Designing a nanobody against an Amphi-Trp domain protein

The target is an Amphi-Trp domain-containing protein from a SAR202 cluster bacterium.

Target sequence: MNTSDSNEKSKVDSEFQKYSLVGSPFKDQLKELDRLIEKTKSGTNIQIETDQENLIAIAPMKAMQGKLKCSISKSETNNWLLKLKIN

Starting nanobody, numbered sequentially along the chain: EVQLVESGGGLVQAGGSLRLFCAASGFPISDDAVAWLRQAPGKRREWVALINIGGSTQYADSVKDRFTISRDNAKNTVSLQMNSLKPEDTAIYFCARVDSSFRVLWGQGTQVTVSS

In silico complex, binder last:
Amino acid sequence: MNTSDSNEKSKVDSEFQKYSLVGSPFKDQLKELDRLIEKTKSGTNIQIETDQENLIAIAPMKAMQGKLKCSISKSETNNWLLKLKIN
Amino acid sequence: EVQLVESGGGLVQAGGSLRLFCAASGFPISDDAVAWLRQAPGKRREWVALINIGGSTQYADSVKDRFTISRDNAKNTVSLQMNSLKPEDTAIYFCARVDSSFRVLWGQGTQVTVSS
């Protein structure tokens, strides 16, 4: 049976590794954001779901300091998605 | 006590301009990064613009080239000049300060309504 993972070669630049921080305390979310920013600098595109409104103010600042692009949108669960990638 | 207060909102026709102000009291605005965010009806807050401690700026793609964030240290304010306004810019606009310990202080918001 053939699976639906054909064309994997053409998905390199749109692939995001997905993380959810929903439900974690703010301090733990901030720590994890820092770790995921470092992972993004290594060349991995990262998507983060968060329920913390303060992170929406913080993440663009931290991304700018790390020369990353950060975009923010609504998640399917009515939280926020932070998308991080190299500029 | 520390506080941020937004002002300058109002009703404007599409294509028009408004200037919003974010006034800081109890701390110097120059020491912190300041962002503008907005919340449209039925939506969650979205990021709009940022001015960093060193004065560098960044904008969301949806407002780039139409909005300008600037800081006036003498008046202890950050402003958002909004040009070429569109109905989709209708929202409550909030300023937020992020200090060196990543504590966030939010203002109460100012309403901007853009009519077609």
């Amino acid at each position: 049976m053939n699976t639906s993972d054909s064309n994997e070669k053409s998905k390199v630049d749109s692939e995001f590794q997905k993380y959810s921080l929903v439900g974690s305390p703010f301090k733990d979310q901030l720590k994890e954001l820092d770790r995921l920013i470092e992972k993004t600098k290594s060349g991995t595109n990262i998507q983060i779901e968060t329920d913390q409104e303060n992170l929406i103010a913080i993440a663009p600042m931290k991304a700018m300091q790390g020369k990353l692009k950060c975009s923010i949108s609504k998640s399917e669960t009515n939280n926020w998605l932070l998308k991080l990638k190299i500029n | 006590e520390v506080q941020l207060v937004e002002s300058g909102g109002g009703l404007v026709q599409a294509g028009g301009s408004l200037r919003l102000f974010c006034a800081a009291s109890g701390f110097p605005i120059s020491d912190d990064a300041v962002a503008w965010l907005r919340q449209a009806p039925g939506k969650r807050r979205e990021w709009v613009a940022l001015i960093n401690i060193g004065g560098s700026t960044q904008y969301a793609d949806s407002v780039k080239d139409r909005f300008t964030i600037s800081r006036d240290n003498a008046k202890n304010t950050v402003s958002l000049q909004m040009n070429s306004l569109k109905p989709e810019d209708t929202a409550i606009y909030f300023c937020a300060r992020v200090d060196s310990s990543f504590r966030v202080l939010w203002g109460q918001g100012t309403q901007v309504t853009v009519s077609s």

All structures here are models, and their effects on binding are predicted rather than measured.

Candidate 1. What does I29L/Q58D do to the starting nanobody? Prediction: the pair is computed to be favorable and becomes the baseline. In CDR2, Asp58 keeps the contact Gln58 had with target Met64, and its negative charge adds a salt bridge to target Lys69. Binder Asn52 also comes to rest against Met64. Position 29, in CDR1, has no lasting target contact either way. The salt bridge plausibly helps, but neither swap is tested alone.

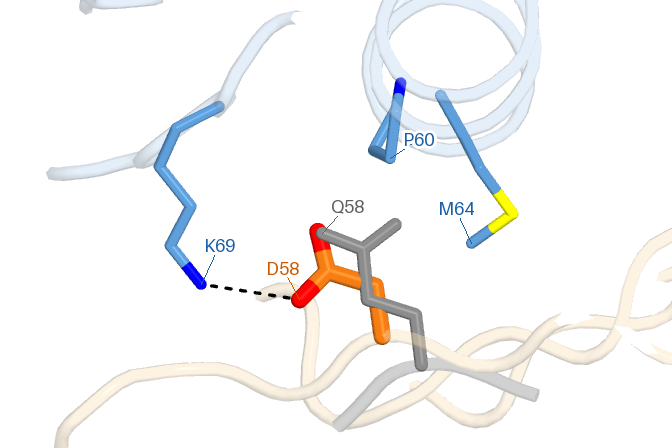
Q58D near target Pro60, Met64 and Lys69, with the old side chain gray, the new one orange and target residues blue. Each close-up shows one of several predicted models, with close polar atoms joined by dashes; some don't hold up in repeat predictions, and the text doesn't count them.

Candidate 2. How does V98M, in CDR3, compare with this baseline? Prediction: it is computed to be strongly unfavorable, and no reliable binding pose emerges. Val98 sits against a hydrophobic helical patch formed by target Ala57, Ile58 and Met61. Methionine is also nonpolar, so its long, flexible shape is the likelier problem.

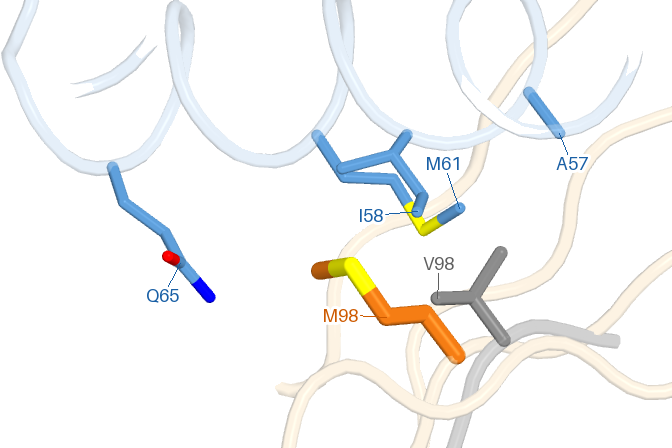
V98M with target Ala57, Ile58, Met61 and Gln65.

Candidate 3. What happens with L50P/N52L/V98I/V104A? Prediction: the set is computed to be highly unfavorable, leaving the complex without a dependable pose. In the baseline, CDR2's Leu50 covers target Pro60, Met61 and Met64, with binder Asn52 also on Met64, while CDR3's Val98 and Val104 share target Ala57 and Ile58. Proline could distort the backbone and alanine offers less surface, but no single swap can be blamed.

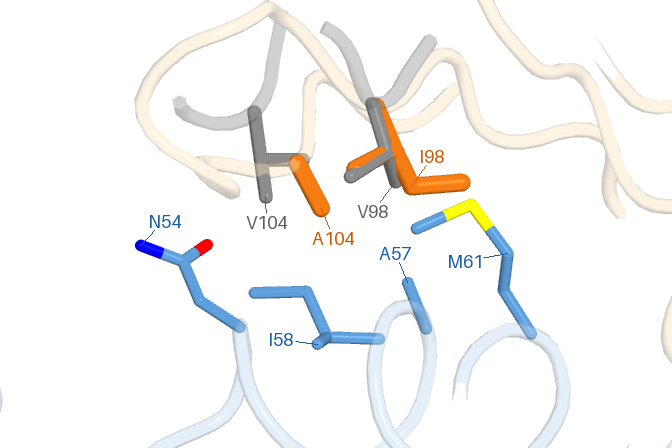
V98I and V104A with target Asn54, Ala57, Ile58 and Met61.

Candidate 4. How does D58E/V104Y fare? Prediction: this candidate is computed to be strongly unfavorable, again with no trustworthy pose. Glutamate keeps the charge with which Asp58 engages target Lys69, but lengthens its reach. Tyrosine puts a large ring where Val104 fits against target Asn54, Ala57 and Ile58. Crowding there is plausible, though the swaps cannot be separated.

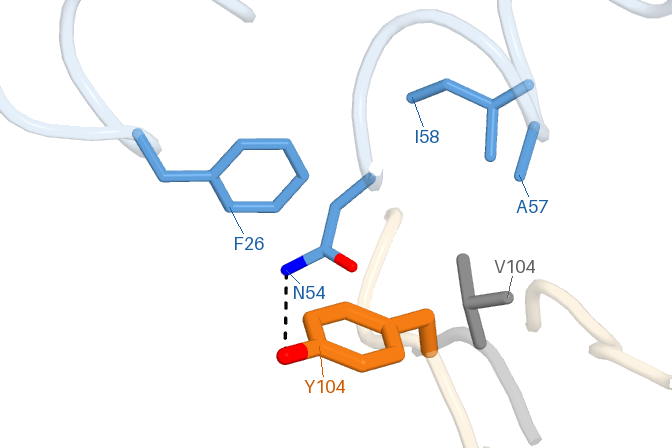
V104Y with target Phe26, Asn54, Ala57 and Ile58.

Candidate 5. What about V98I on its own? Prediction: the swap is computed to be favorable and joins the baseline. Ile98 meets target Ala57, Ile58 and Met61 just as valine did, although binder Val104 gives up Ala57. Isoleucine keeps valine's branching next to the backbone and adds a carbon, so it probably fills the patch more completely without methionine's floppiness.

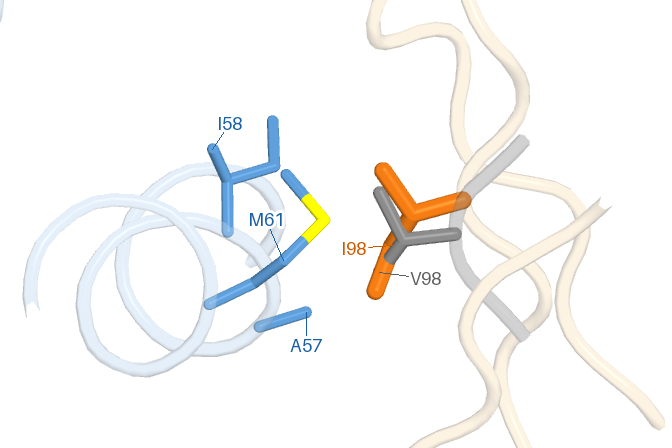
V98I with target Ala57, Ile58 and Met61.

Candidate 6. What is the effect of F102Y, in CDR3? Prediction: it is computed to be neutral, so Phe102 stays. Both rings lie against target Leu30, Ile58, Met61 and Lys62, and tyrosine adds a hydrogen bond to Lys62. That bond may only repay the cost of taking the hydroxyl out of water.

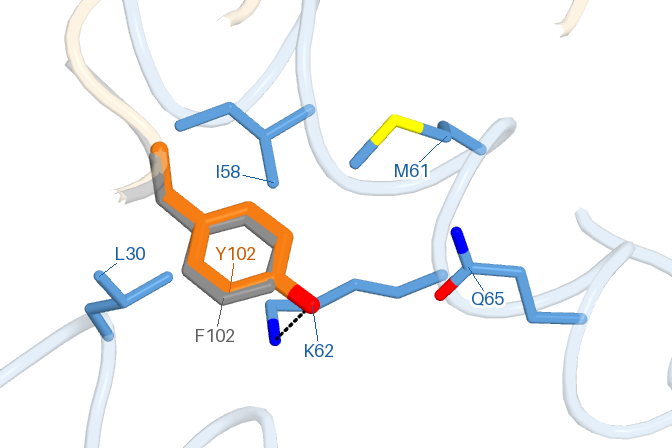
F102Y with target Leu30, Ile58, Met61, Lys62 and Gln65.

Candidate 7. Where does P28I/I53T/S56N/R103N lead? Prediction: the combination is computed to be favorable, and all of it is carried into the baseline. Binder positions 28 (CDR1), 53 (CDR2) and 103 (CDR3) have no persistent target contact before or after. Asn56, like the serine it replaces, only grazes target Met64, and binder Asp58 loosens its contact with that residue. The contacts do not explain the gain.

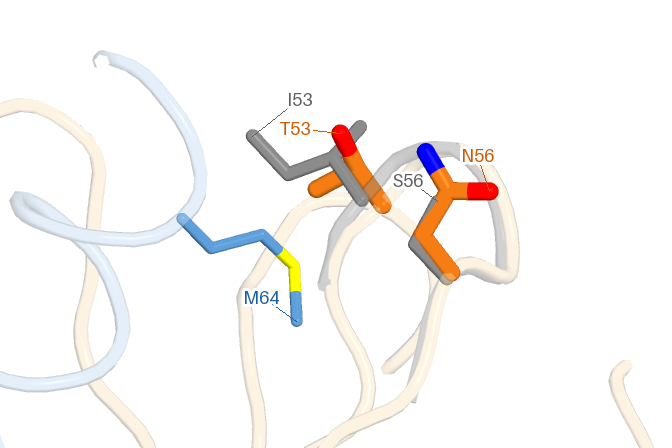
S56N and I53T with target Met64.

Candidate 8. How does A33F/N56G/D58S/I98L compare? Prediction: the result is computed to be very unfavorable. In CDR1, Phe33 keeps alanine's contact with target Met61 and extends to Gln65. Gly56 remains marginal, Ser58 meets target Met64 but carries no charge, and Leu98 keeps isoleucine's partners. Binder Phe102, however, loses target Ile58. Reshaping the cluster around Met61 may displace that ring, though the responsible swap is unknown.

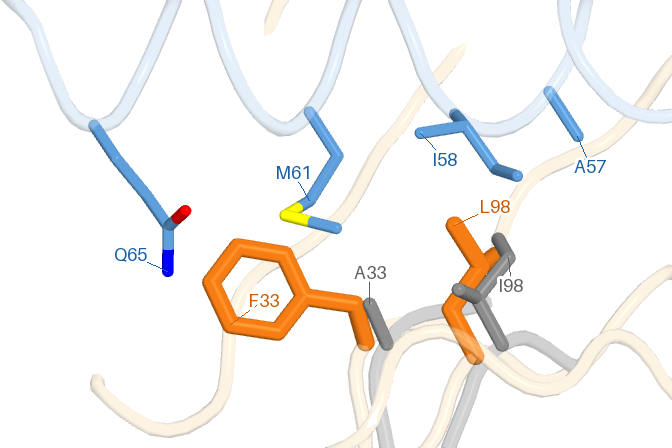
I98L and A33F with target Ala57, Ile58, Met61 and Gln65.

Candidate 9. What comes of A33V/T57Y? Prediction: these swaps are computed to be strongly unfavorable. Val33 touches target Met61 as alanine did, and CDR2's Tyr57 skims target Met64 as threonine did. In the binder framework, Leu37 gains target Ala57 while Trp47 loses target Ile72. Added bulk may shift the nanobody, but such modest contact changes leave the size of the penalty unexplained.

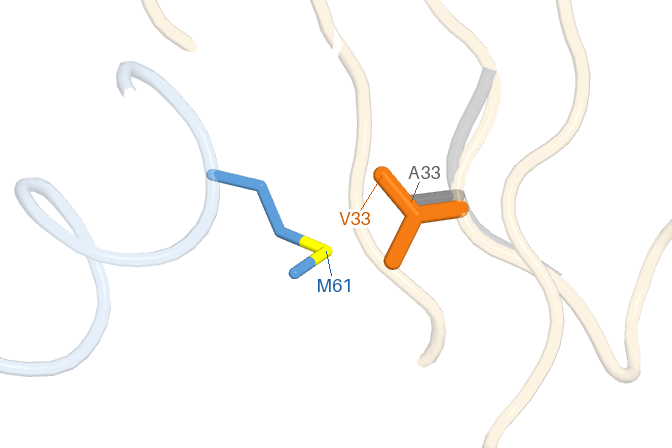
A33V with target Met61.

Candidate 10. Does V104L change anything? Prediction: it is computed to make little difference, and Val104 is retained. Leucine keeps target Asn54 and Ile58 and also reaches Ala57. Binder Leu37 gains Ala57 too, but Ile98 loses it. The slightly larger aliphatic side chain seems to redistribute the packing without improving it.

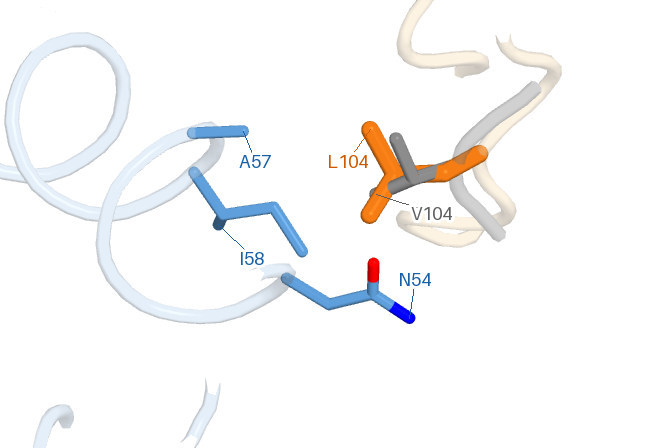
V104L with target Asn54, Ala57 and Ile58.

Candidate 11. And V104H at the same position? Prediction: this swap is computed to be highly unfavorable, and the model cannot place the nanobody reliably. Histidine brings a flat, polar ring to the spot where valine meets target Asn54 and Ile58. Since leucine is tolerated, the site appears to prefer aliphatic side chains, which also fits the result for the candidate containing Tyr104.

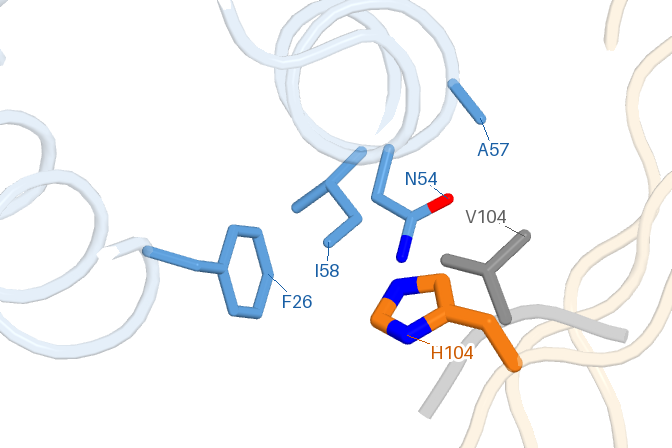
V104H laid onto the earlier design's pose, with target Phe26, Asn54, Ala57 and Ile58.

Candidate 12. What does A33R/L50I/T57I/D58F do? Prediction: together they are computed to be strongly unfavorable. Arg33 still meets target Met61, Ile57 loses threonine's faint touch on target Met64, and Phe58 lies against Met64 and Gln65. Ile50 holds Met61 but drops leucine's contacts with Pro60 and Met64. Binder Asn52 also loses Met64, and Ile98 loses Met61. The new contacts apparently cannot offset the thinner central packing.

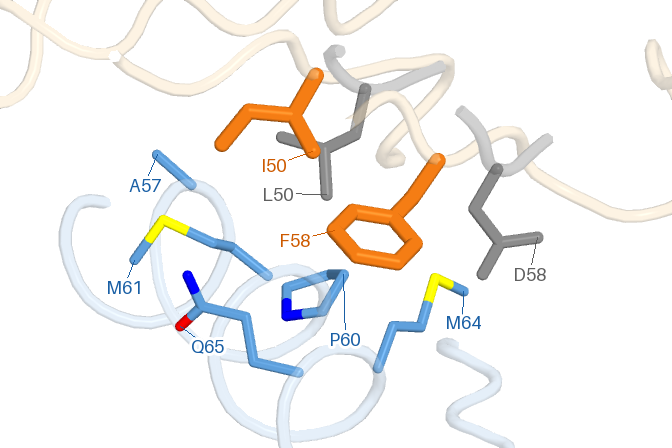
L50I and D58F with target Ala57, Pro60, Met61, Met64 and Gln65.

Candidate 13. How is A35M/N56I received? Prediction: the pair is computed to be very unfavorable. Both swaps turn glancing contacts into fuller ones, CDR1's Met35 with target Ala57 and CDR2's Ile56 with target Met64. Meanwhile, binder Leu37 loses the target's Ile56, and Trp47 loses target Ile72. One or both larger side chains may prop the framework away from the target.

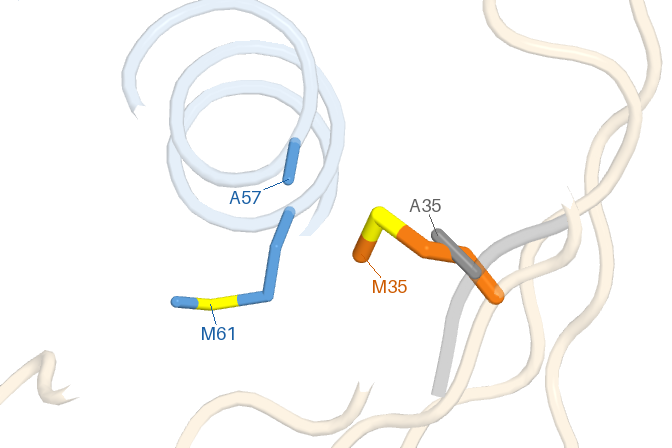
A35M with target Ala57 and Met61.

Candidate 14. What follows from L50V/I98V? Prediction: the change is computed to be unfavorable. Val50 keeps leucine's partners, target Pro60, Met61 and Met64, while Val98 keeps target Ala57 and Ile58 but loses Met61. New peripheral contacts, including a salt bridge from binder Asp61 to target Lys69, do not compensate. Looser hydrophobic packing is a likely cause, consistent with candidate 5.

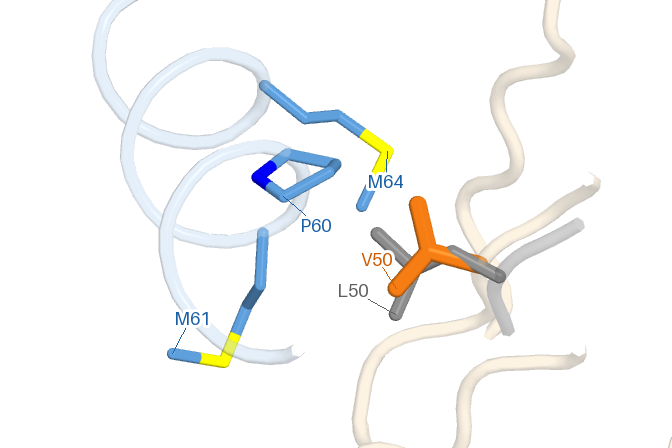
L50V with target Pro60, Met61 and Met64.

Candidate 15. How does I98V/F102Y turn out? Prediction: it is computed to be unfavorable. Val98 retains isoleucine's partners with a smaller side chain. Tyr102 hydrogen-bonds to target Lys62 and Gln65 but loses phenylalanine's contact with Leu30. Because F102Y alone is neutral in candidate 6, the return to valine is the likelier cause.

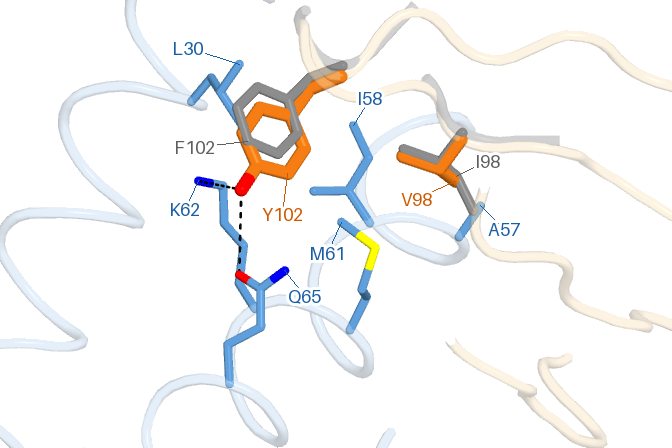
F102Y and I98V with target Leu30, Ala57, Ile58, Met61, Lys62 and Gln65.

Candidate 16. What about L50I/D58E/I98L/F102I? Prediction: this set is computed to be strongly unfavorable. Glu58 rests against target Met64, and Leu98 keeps isoleucine's contacts. Ile50 again lets go of target Pro60 and Met64, while Ile102, lacking the broad ring, loses target Met61. These losses suggest that shape matters even among hydrophobic residues, although no swap is isolated.

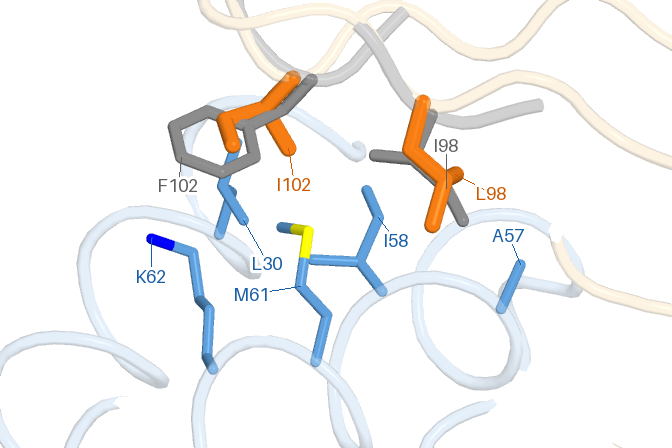
F102I and I98L with target Leu30, Ala57, Ile58, Met61 and Lys62.

Candidate 17. What happens with L50Y alone? Prediction: the swap is computed to be highly unfavorable. Tyr50 still touches target Met61 and Met64 but loses Pro60, and binder Asn52 comes away from Met64. The large, rigid ring probably cannot follow this stretch of helix as leucine does.

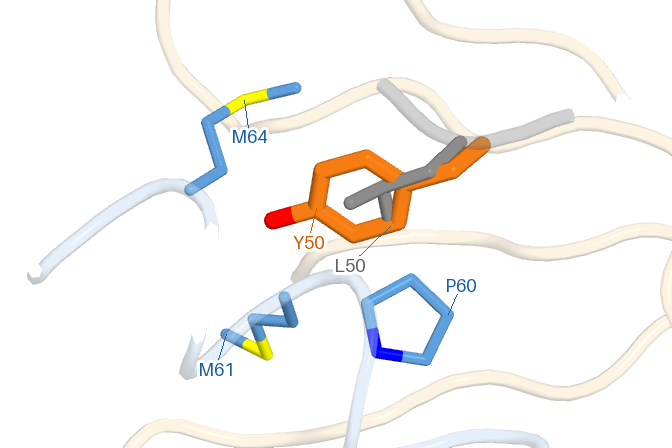
L50Y with target Pro60, Met61 and Met64.

Candidate 18. How does F102Y behave on the current baseline? Prediction: once more it is computed to be neutral and is not adopted. Tyrosine preserves the contacts with target Leu30, Ile58, Met61 and Lys62 and adds the same hydrogen bond to Lys62. The ring, rather than the hydroxyl, seems to do the work.

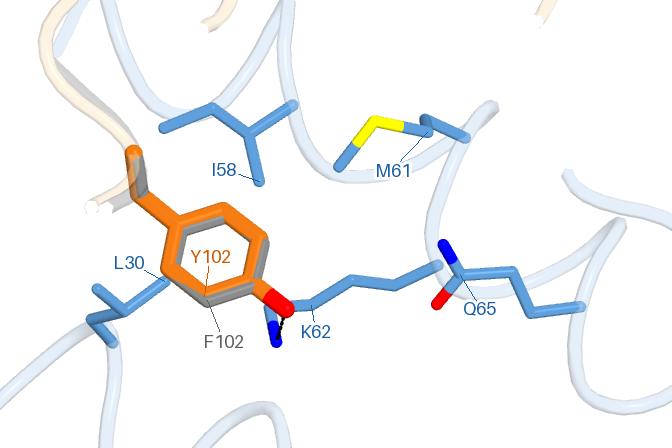
F102Y with target Leu30, Ile58, Met61, Lys62 and Gln65.

Candidate 19. What does D58F do by itself? Prediction: it is computed to be strongly unfavorable. Phe58 presses against target Met64, which aspartate only brushes in this baseline. Binder Trp47 trades target Ile72 for Met64, and Leu50 loses both Pro60 and Met64. The ring seems to win its contact at its neighbors' expense, and removing the negative charge may also cost something.

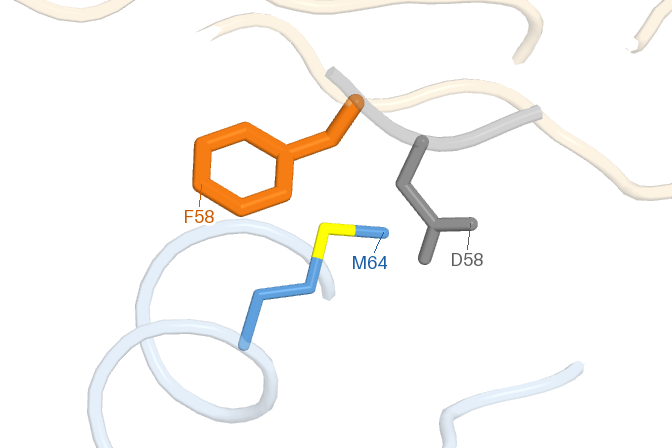
D58F with target Met64.

The best design overall is candidate 7, which carries P28I/I29L/I53T/S56N/Q58D/V98I/R103N. It is computed to be far more favorable than the starting nanobody, and its interface is modelled with confidence.

Final sequence: EVQLVESGGGLVQAGGSLRLFCAASGFILSDDAVAWLRQAPGKRREWVALINTGGNTDYADSVKDRFTISRDNAKNTVSLQMNSLKPEDTAIYFCARIDSSFNVLWGQGTQVTVSS

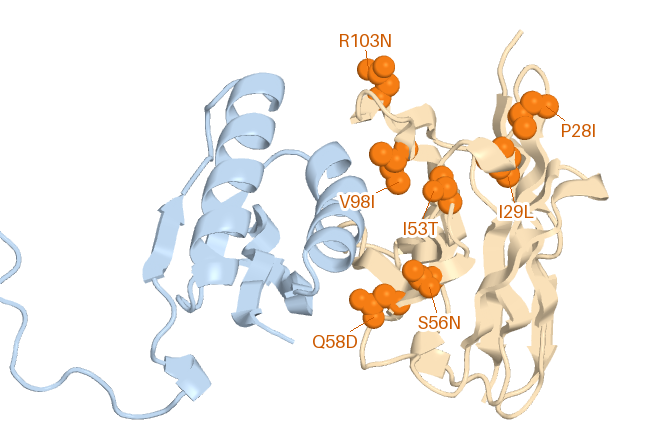
The final complex, with the target pale blue, the binder pale orange and side chains that differ from the start as orange spheres.

The predictions favor a close, nonpolar fit to the target's helical surface around Ala57, Ile58, Pro60, Met61 and Met64. On the binder, that means isoleucine at 98, leucine at 50, phenylalanine or tyrosine at 102, and valine or leucine at 104. Aspartate is the preferred residue at 58, although its early salt bridge to target Lys69 is not a steady feature of the final model.

The framework, never varied here, supplies the rest of the modelled grip. Binder Arg44 hydrogen-bonds to target Asn78 and Asn79, Arg45 forms a salt bridge with target Glu53 and a backbone hydrogen bond to target Trp80, and Trp106 hydrogen-bonds to target Asn54. Binder Leu37 and Trp47 add hydrophobic contact.

The clearest swaps to avoid, each predicted to be costly by itself, are V98M, V104H, L50Y and D58F. Enlarging binder Ala33 or Ala35 also looks risky, though that evidence comes only from combined swaps. Above all, the predictions favor preserving the central packing over adding bulk or hydrogen bonds around it.